# Reshaping a minibinder against a fungal deaminase

The starting design was a helical minibinder of 94 residues, set against two helical stretches and neighbouring loops of 2-iminobutanoate/2-iminopropanoate deaminase from leotiomyceta. All structures and binding outcomes here came from computation, not from measurement.

Target sequence: MAEYTSPLNAFGIKSFNSPGLGEKLSNLLHISSAVIIPSNVRTVVTSGTTGYDENMCYPKDLTEEIMNAFANVEAALQSAGVKDGFRSVYQMTSYHVTDFGDADMEALDKAVEKYFGKNRPAWAGIGVAALYGGARIEITAWAALEPVT

Starting binder: MSRLERRLRELFREFYEIIKRGMPAADLDAFFDRFLELTKDDRLLGKSVLRFLFDVAAHVRDHGGISERDVNRYVRDFFRRYRAMLRRRARAAS

The predicted pose of the binder on its target:
Amino acid sequence: MAEYTSPLNAFGIKSFNSPGLGEKLSNLLHISSAVIIPSNVRTVVTSGTTGYDENMCYPKDLTEEIMNAFANVEAALQSAGVKDGFRSVYQMTSYHVTDFGDADMEALDKAVEKYFGKNRPAWAGIGVAALYGGARIEITAWAALEPVT
Amino acid sequence: MSRLERRLRELFREFYEIIKRGMPAADLDAFFDRFLELTKDDRLLGKSVLRFLFDVAAHVRDHGGISERDVNRYVRDFFRRYRAMLRRRARAAS
């Protein structure tokens, strides 16, 4: 397991890539193979969050829906005190309705470029048959919160 | 045919040749370095190539090998997806 320097180091979290493909694919896939979370790290965990807009509707455009989902998670994290949002996320799961193809991956890549900075969380993407209200993406996230001072 | 498309076809043929040699670890390791270097400036292209590699590897697992005809089918599927990606990019840029 090869440790690398990540933004999560500011919280004492260590990020690792498996030798070989883990190291080679980490940047391409925006993931760490594993993270070590010290016992003293305060954590904010979001509920599963979809890409609804201010009218409780999902945009017709998939890219807009995915961007809304990321924005809604970012807002939830920030409201709980995680100032840097996704840049402090150490674990996440995303749920994708079936037929999540190249256009979906393109939209997801744009969201990652906007929100992750240099962070590469432990991330699993999972295909599902359906999500609540006809959503095409749902995200839950686990983020490091700054120590109480 | 663009220079990038020619290099991608060369990459896919190289992968097929590695499979025929029984996928030696050193050959596969060097292959991934070349793949990632070729696609380093286009992460979405890199993901699309990786999908091709997984699809071919799954075929080999499921059938005990892969024919040149089947590899060519996966290559055609890749370029269909690639051209669709280029069309989406052109539309978004206009």

On the binder's helix 2, Asp29 and Asp33 formed salt bridges with target Lys24, while Phe32 and Leu36 packed against the same target helix. Helix 3 laid Arg43, Lys47 and Leu50 around target Leu28, and reached an acidic stretch running from target Asp102 to Asp109. Helix 4 met that stretch through Arg81 and Arg88.

Each mutant was compared with the reference, the best design up to that point. Replacements are always in the binder.

## L36A and L44D

Predicted affinity fell sharply with L36A and L44D, and no reliable pose emerged. Leu36 had rested on target Lys24, and Leu44 on target Glu106. Alanine offers less packing surface and aspartate may have been repelled by the acidic stretch, but their effects could not be separated.

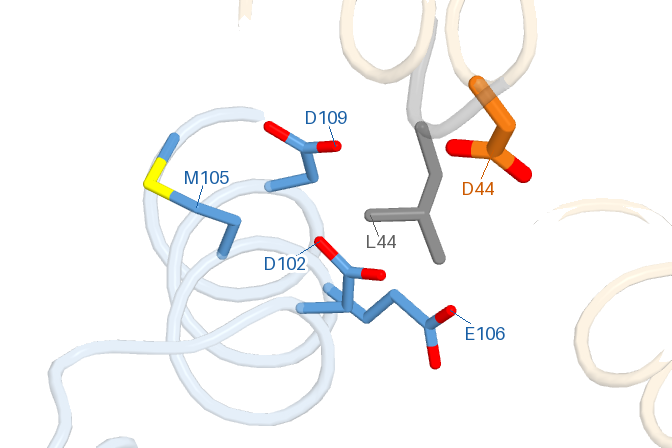
L44D beside target Asp102, Met105, Glu106 and Asp109, with the old side chain gray, the new one orange and target residues blue. Only one of the repeated predictions is pictured each time, with dashes for its possible hydrogen bonds; the discussion ignores those that don't recur across predictions.

## L36I and L44F

The pairing of L36I with L44F was predicted to be harmless, though no improvement. Ile36 only grazed target Lys24, Leu25 and Leu28. Phe44 packed against target Asp102 and Glu106, with a backbone hydrogen bond to Asp109. Keeping both positions hydrophobic may have sufficed. The starting design remained the reference.

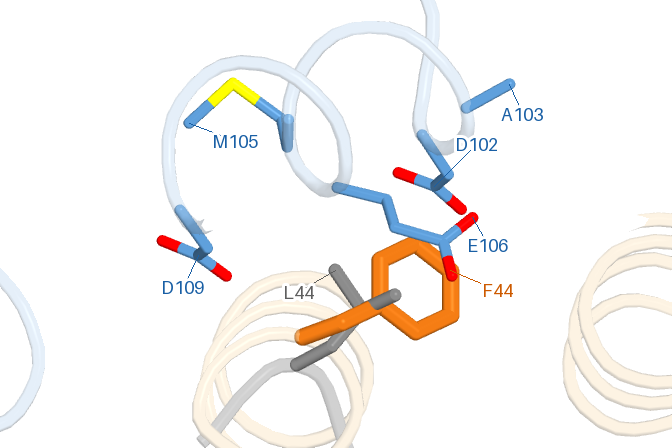
L44F with target Asp102, Met105, Glu106 and Asp109.

## R43E and L50Q

R43E and L50Q were predicted to impair binding severely, leaving the binder's placement uncertain. Arg43 had hydrogen-bonded to target Asn27, and Leu50 had covered target Leu25, Leu28 and Leu29. Either reversing the charge or putting a polar amide against those leucines could have been responsible.

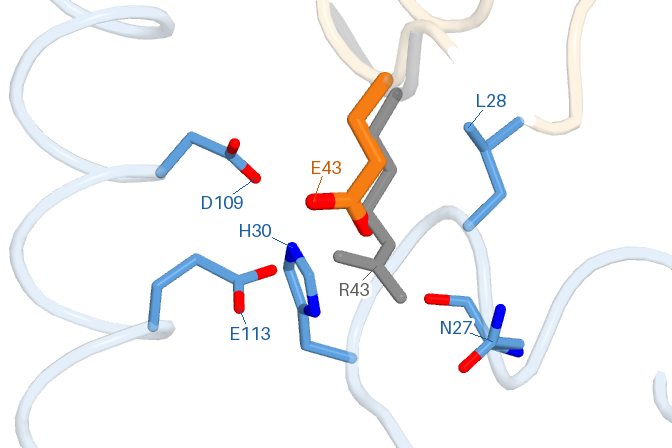
R43E, overlaid on the earlier pose, with target Asn27, Leu28 and His30.

## F35L and R43H

The mutant carrying F35L and R43H lost much of its predicted affinity and had no dependable pose. Phe35 had only brushed target Leu28, whereas Arg43 had packed on Leu28 and His30 while bonding to Asn27. Histidine may have lacked the reach or charge for that role, though Phe35 could also have supported the binder's fold.

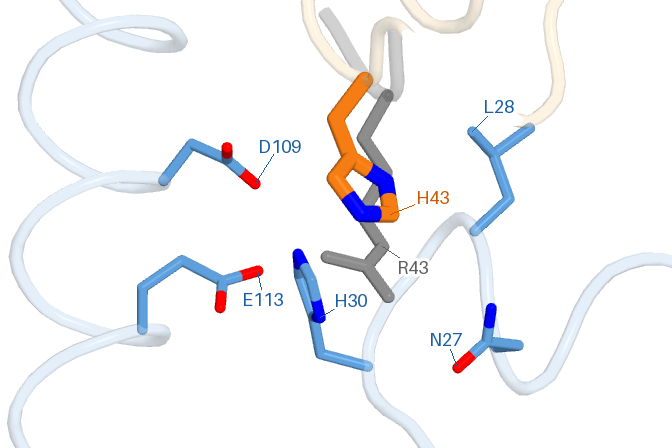
R43H, overlaid on the earlier pose, with target Asn27, Leu28 and His30.

## F32R and L50R

F32R with L50R was predicted to be very harmful, and yielded no trustworthy complex. Phe32 had lain against target Leu21 and Leu25, adjoining the patch under Leu50. Burying charged side chains on this greasy surface would probably be costly.

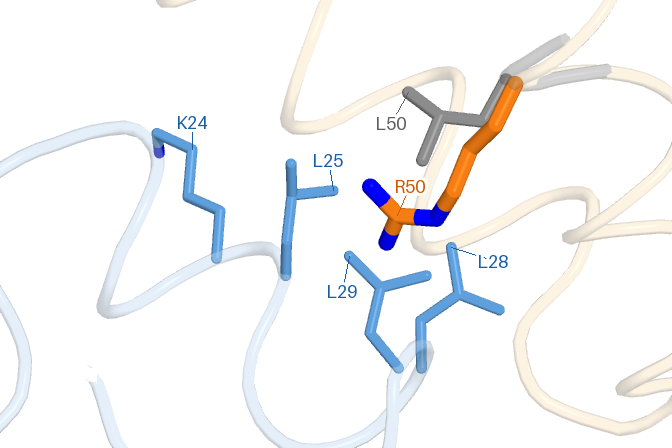
L50R, overlaid on the earlier pose, with target Lys24, Leu25, Leu28 and Leu29.

## L44Y and G46N

A steep fall in predicted affinity followed L44Y and G46N, with no convincing pose. Gly46 had sat just within reach of target Leu28, where an added side chain might not fit. Phenylalanine had been tolerated at 44, which cast some suspicion on Asn46 without clearing tyrosine's hydroxyl.

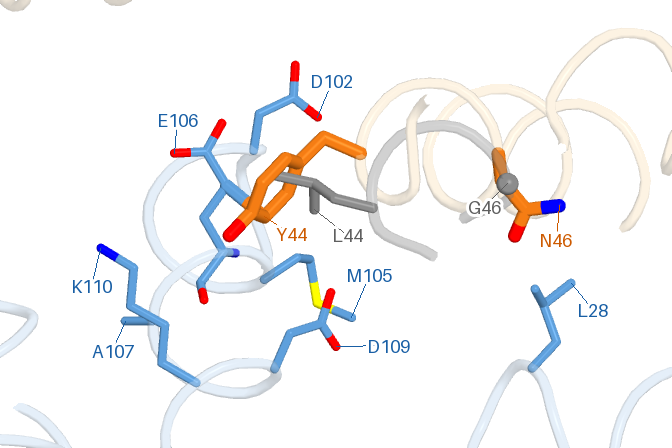
L44Y and G46N with target Leu28, Asp102, Met105, Glu106 and Asp109.

## G46V and R51L

Combining G46V and R51L was predicted to impair binding greatly, and the pose was unresolved. Valine may likewise have crowded the space by target Leu28, and its branching suits helices poorly. Leucine also could not form Arg51's salt bridge with target Asp102.

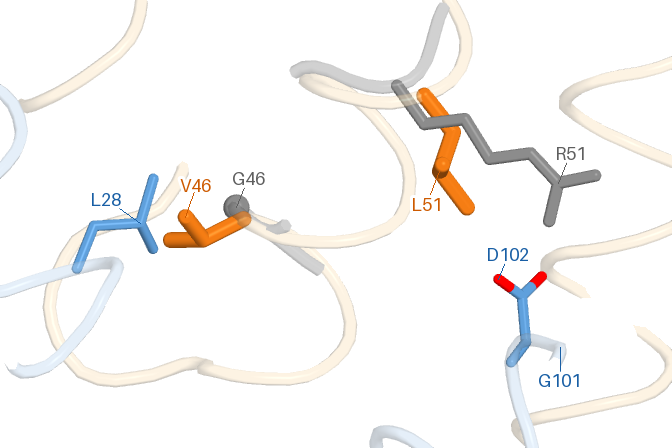
R51L and G46V, overlaid on the earlier pose, with target Leu28, Gly101 and Asp102.

## R43K and S48M

Predicted affinity rose with R43K and S48M. Lys43 kept a hydrogen bond to target Asn27 and packing on Leu28 and His30, though not the bond to Asn27's backbone. Met48 packed on target Asp102, which serine had hardly reached, perhaps filling a gap. Binder Lys47 also gained a hydrogen bond to target Leu28's backbone, and binder Arg89 a salt bridge with target Glu106. This mutant became the reference.

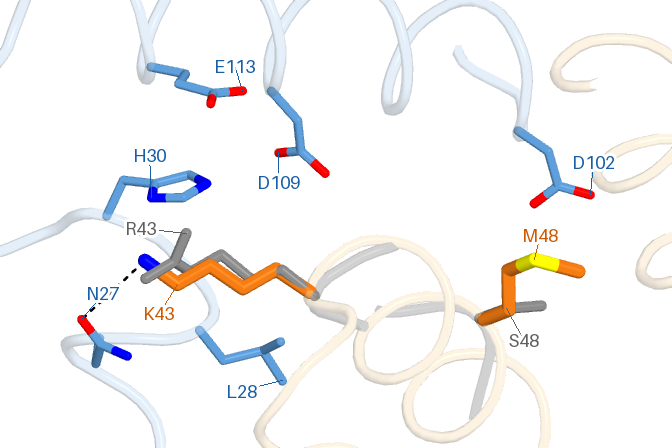
R43K and S48M with target Asn27, Leu28, His30 and Asp102.

## D33Q and K47I

D33Q and K47I were predicted to be strongly harmful, and no credible pose was found. Asp33 had paired with target Lys24. Lys47 had linked both target stretches, bonding to Leu28's backbone, His30 and Asp109 while packing on Met105. Isoleucine's side chain could supply none of those polar interactions, a plausible part of the loss.

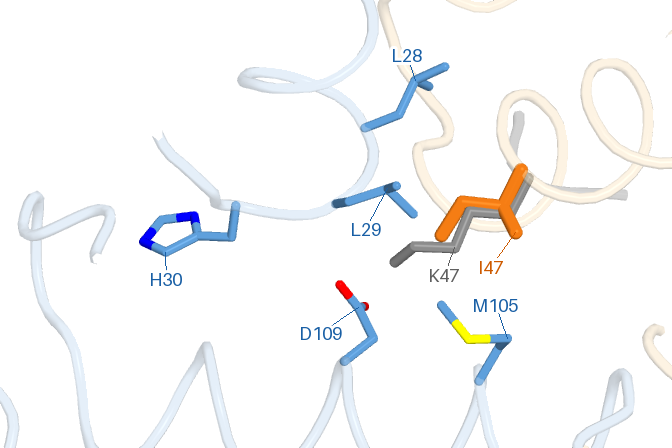
K47I with target Leu28, His30, Met105 and Asp109.

## F32Y and R51H

With F32Y and R51H, predicted affinity held about level, so the reference stayed. Tyr32 preserved the aromatic packing on target Leu21 and added Lys24. Arg51 had no persistent target contact in this reference, and neither did histidine, so there was apparently little to lose.

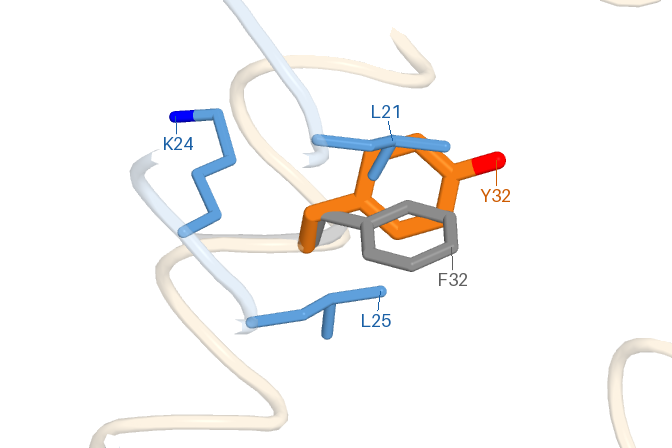
F32Y with target Leu21, Lys24 and Leu25.

## D33Q and R88W

D33Q together with R88W was predicted to impair binding. Gln33 scarcely touched target Lys24, and Trp88 packed on target Ala103 and Glu106 without arginine's salt bridge. Hydrogen bonds from binder Lys43 and Lys47 also disappeared. Packing seemingly did not compensate for the lost charge pairing.

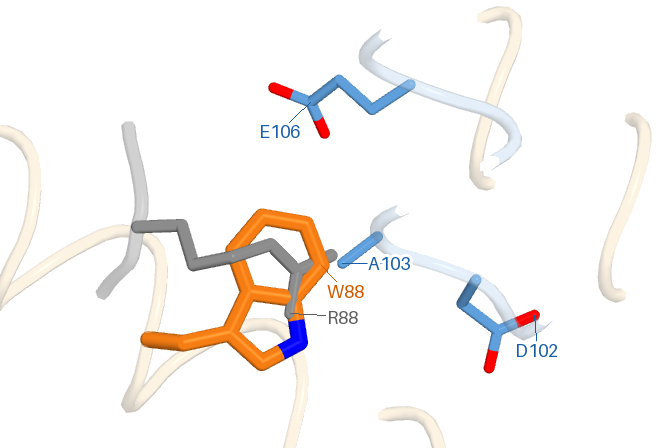
R88W with target Asp102, Ala103 and Glu106.

## L50F and R81P

Predicted affinity dropped heavily with L50F and R81P. Phe50 reached target Leu29 as well as Leu25, but Pro81 merely packed on target Asp102, where arginine had formed a salt bridge. Binder Lys43, Lys47 and Arg89 lost contacts too. Proline may have distorted helix 4, or the larger ring may have displaced helix 3.

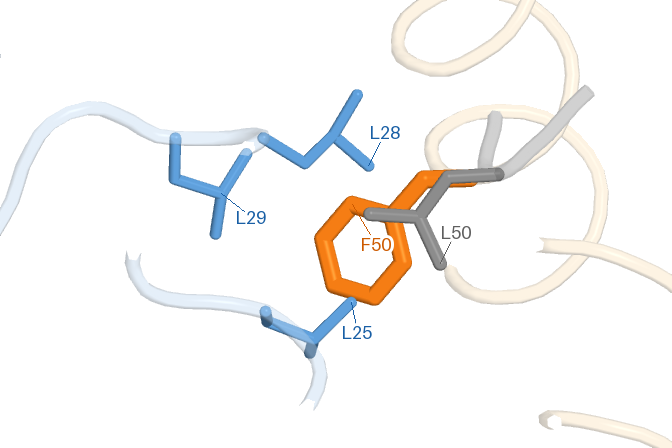
L50F with target Leu25, Leu28 and Leu29.

## L36E and L44R

The replacements L36E and L44R were predicted to do substantial harm. Glu36 lost leucine's contact with target Lys24 despite their opposite charges. Arg44 formed a salt bridge with target Asp109 but gave up packing on Met105, and binder Met48 left target Asp102. These positions may have needed nonpolar surface more than complementary charge.

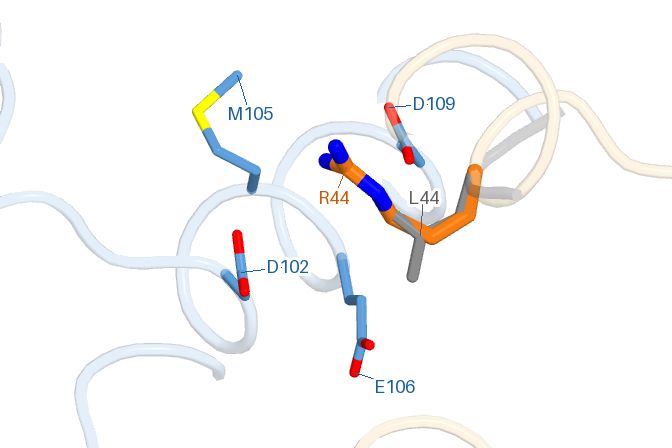
L44R with target Asp102, Met105, Glu106 and Asp109.

## Y16F and K47H

Y16F and K47H were predicted to be helpful, and made the new reference. Position 16, on helix 1, had no lasting target contact before or after. His47 kept the bond to target Leu28's backbone, added packing on Leu29, and hydrogen-bonded to Asp109 in place of the salt bridge. Its polar ring may have suited this partly hydrophobic site, although an indirect benefit from Phe16 remained possible. Binder Arg51 gained a bond to target Phe100's backbone, while Lys43 and Arg89 lost contacts.

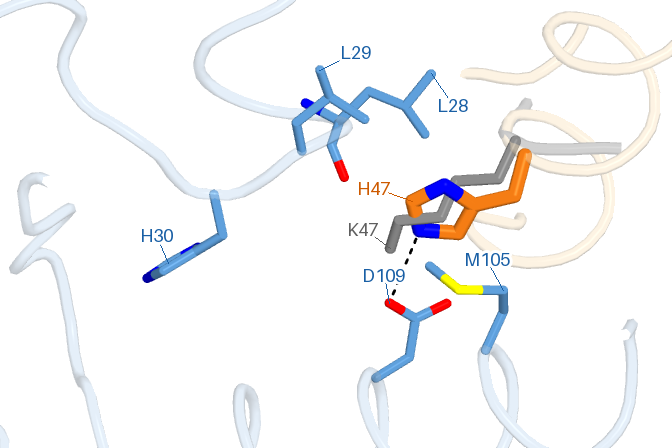
K47H with target Leu28, Leu29, His30, Met105 and Asp109.

## L44P and Y82H

The mutant with L44P and Y82H was predicted to improve binding, and took over as reference. Pro44 packed on target Met105, Glu106 and Asp109; proline is often tolerated near a helix's start. His82 hydrogen-bonded to target Asp102, where tyrosine had made no stable contact. Binder Met48 shifted onto target Gly101 and Met105, and binder Met85 met Asp102. This closer fit may have outweighed losing Arg81's salt bridge and His47's bond to target Asp109.

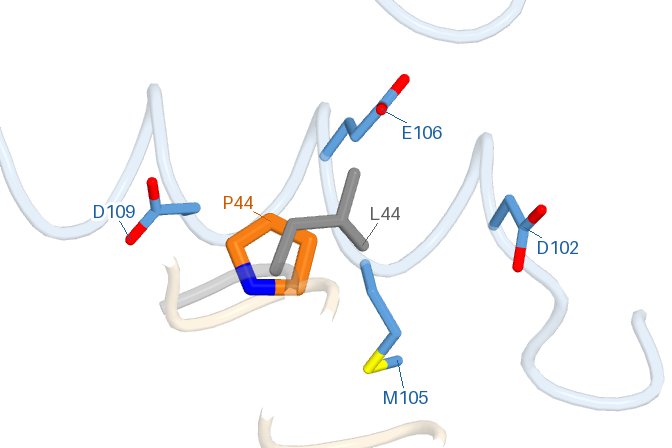
L44P with target Asp102, Met105, Glu106 and Asp109.

## R51Q and H63N

R51Q and H63N left predicted affinity essentially unchanged and were not kept. Arg51 had bonded to the backbones of target Asp99 and Phe100. Gln51 retained the Phe100 bond, suggesting that a neutral donor could serve. Neither residue at 63 engaged the target steadily.

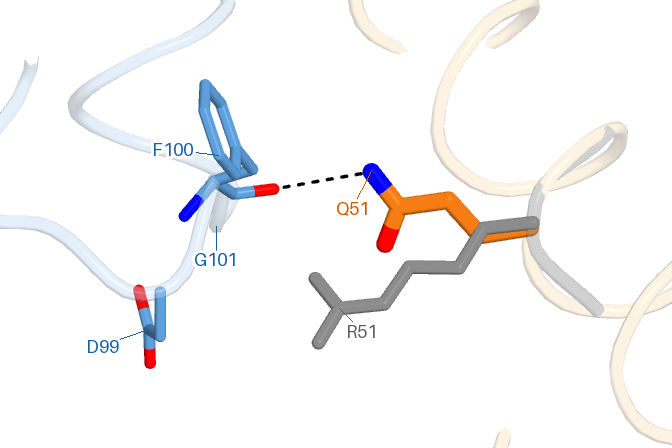
R51Q with target Asp99, Phe100 and Gly101.

## The final design

The best design overall carried Y16F, R43K, L44P, K47H, S48M and Y82H. Its predicted binding was far better than the start's, and its interface was modelled with confidence. Because the replacements arrived in pairs, none could be credited alone.

Final binder: MSRLERRLRELFREFFEIIKRGMPAADLDAFFDRFLELTKDDKPLGHMVLRFLFDVAAHVRDHGGISERDVNRYVRDFFRRHRAMLRRRARAAS

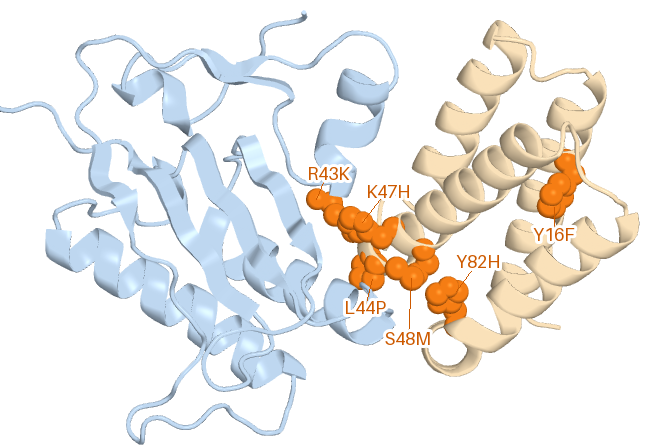
The final complex, with the target pale blue, the binder pale orange and side chains that differ from the start as orange spheres.

## What this target wants

Over target Leu21, Leu25, Leu28 and Leu29, the predictions favored hydrophobic cover: an aromatic ring at binder position 32, leucine or isoleucine at 36, and leucine at 50. Beside it, the best design kept Asp29 and Asp33 paired with target Lys24, and a long, basic side chain at 43 for target Asn27. Between the target's two stretches, the favored combination was binder Pro44, His47 and Met48, all packing on target Met105.

Toward the acidic stretch, the predictions favored binder His82 and Met85 against target Asp102, and binder Arg88 and Arg89 against target Glu106. Position 51 was more forgiving, accepting several polar side chains.

The changes to avoid, each seen only alongside another replacement, were charges at 32, 36, 44 or 50, side chains at Gly46, loss of the charge at 33 or 43, isoleucine at 47, and proline at 81.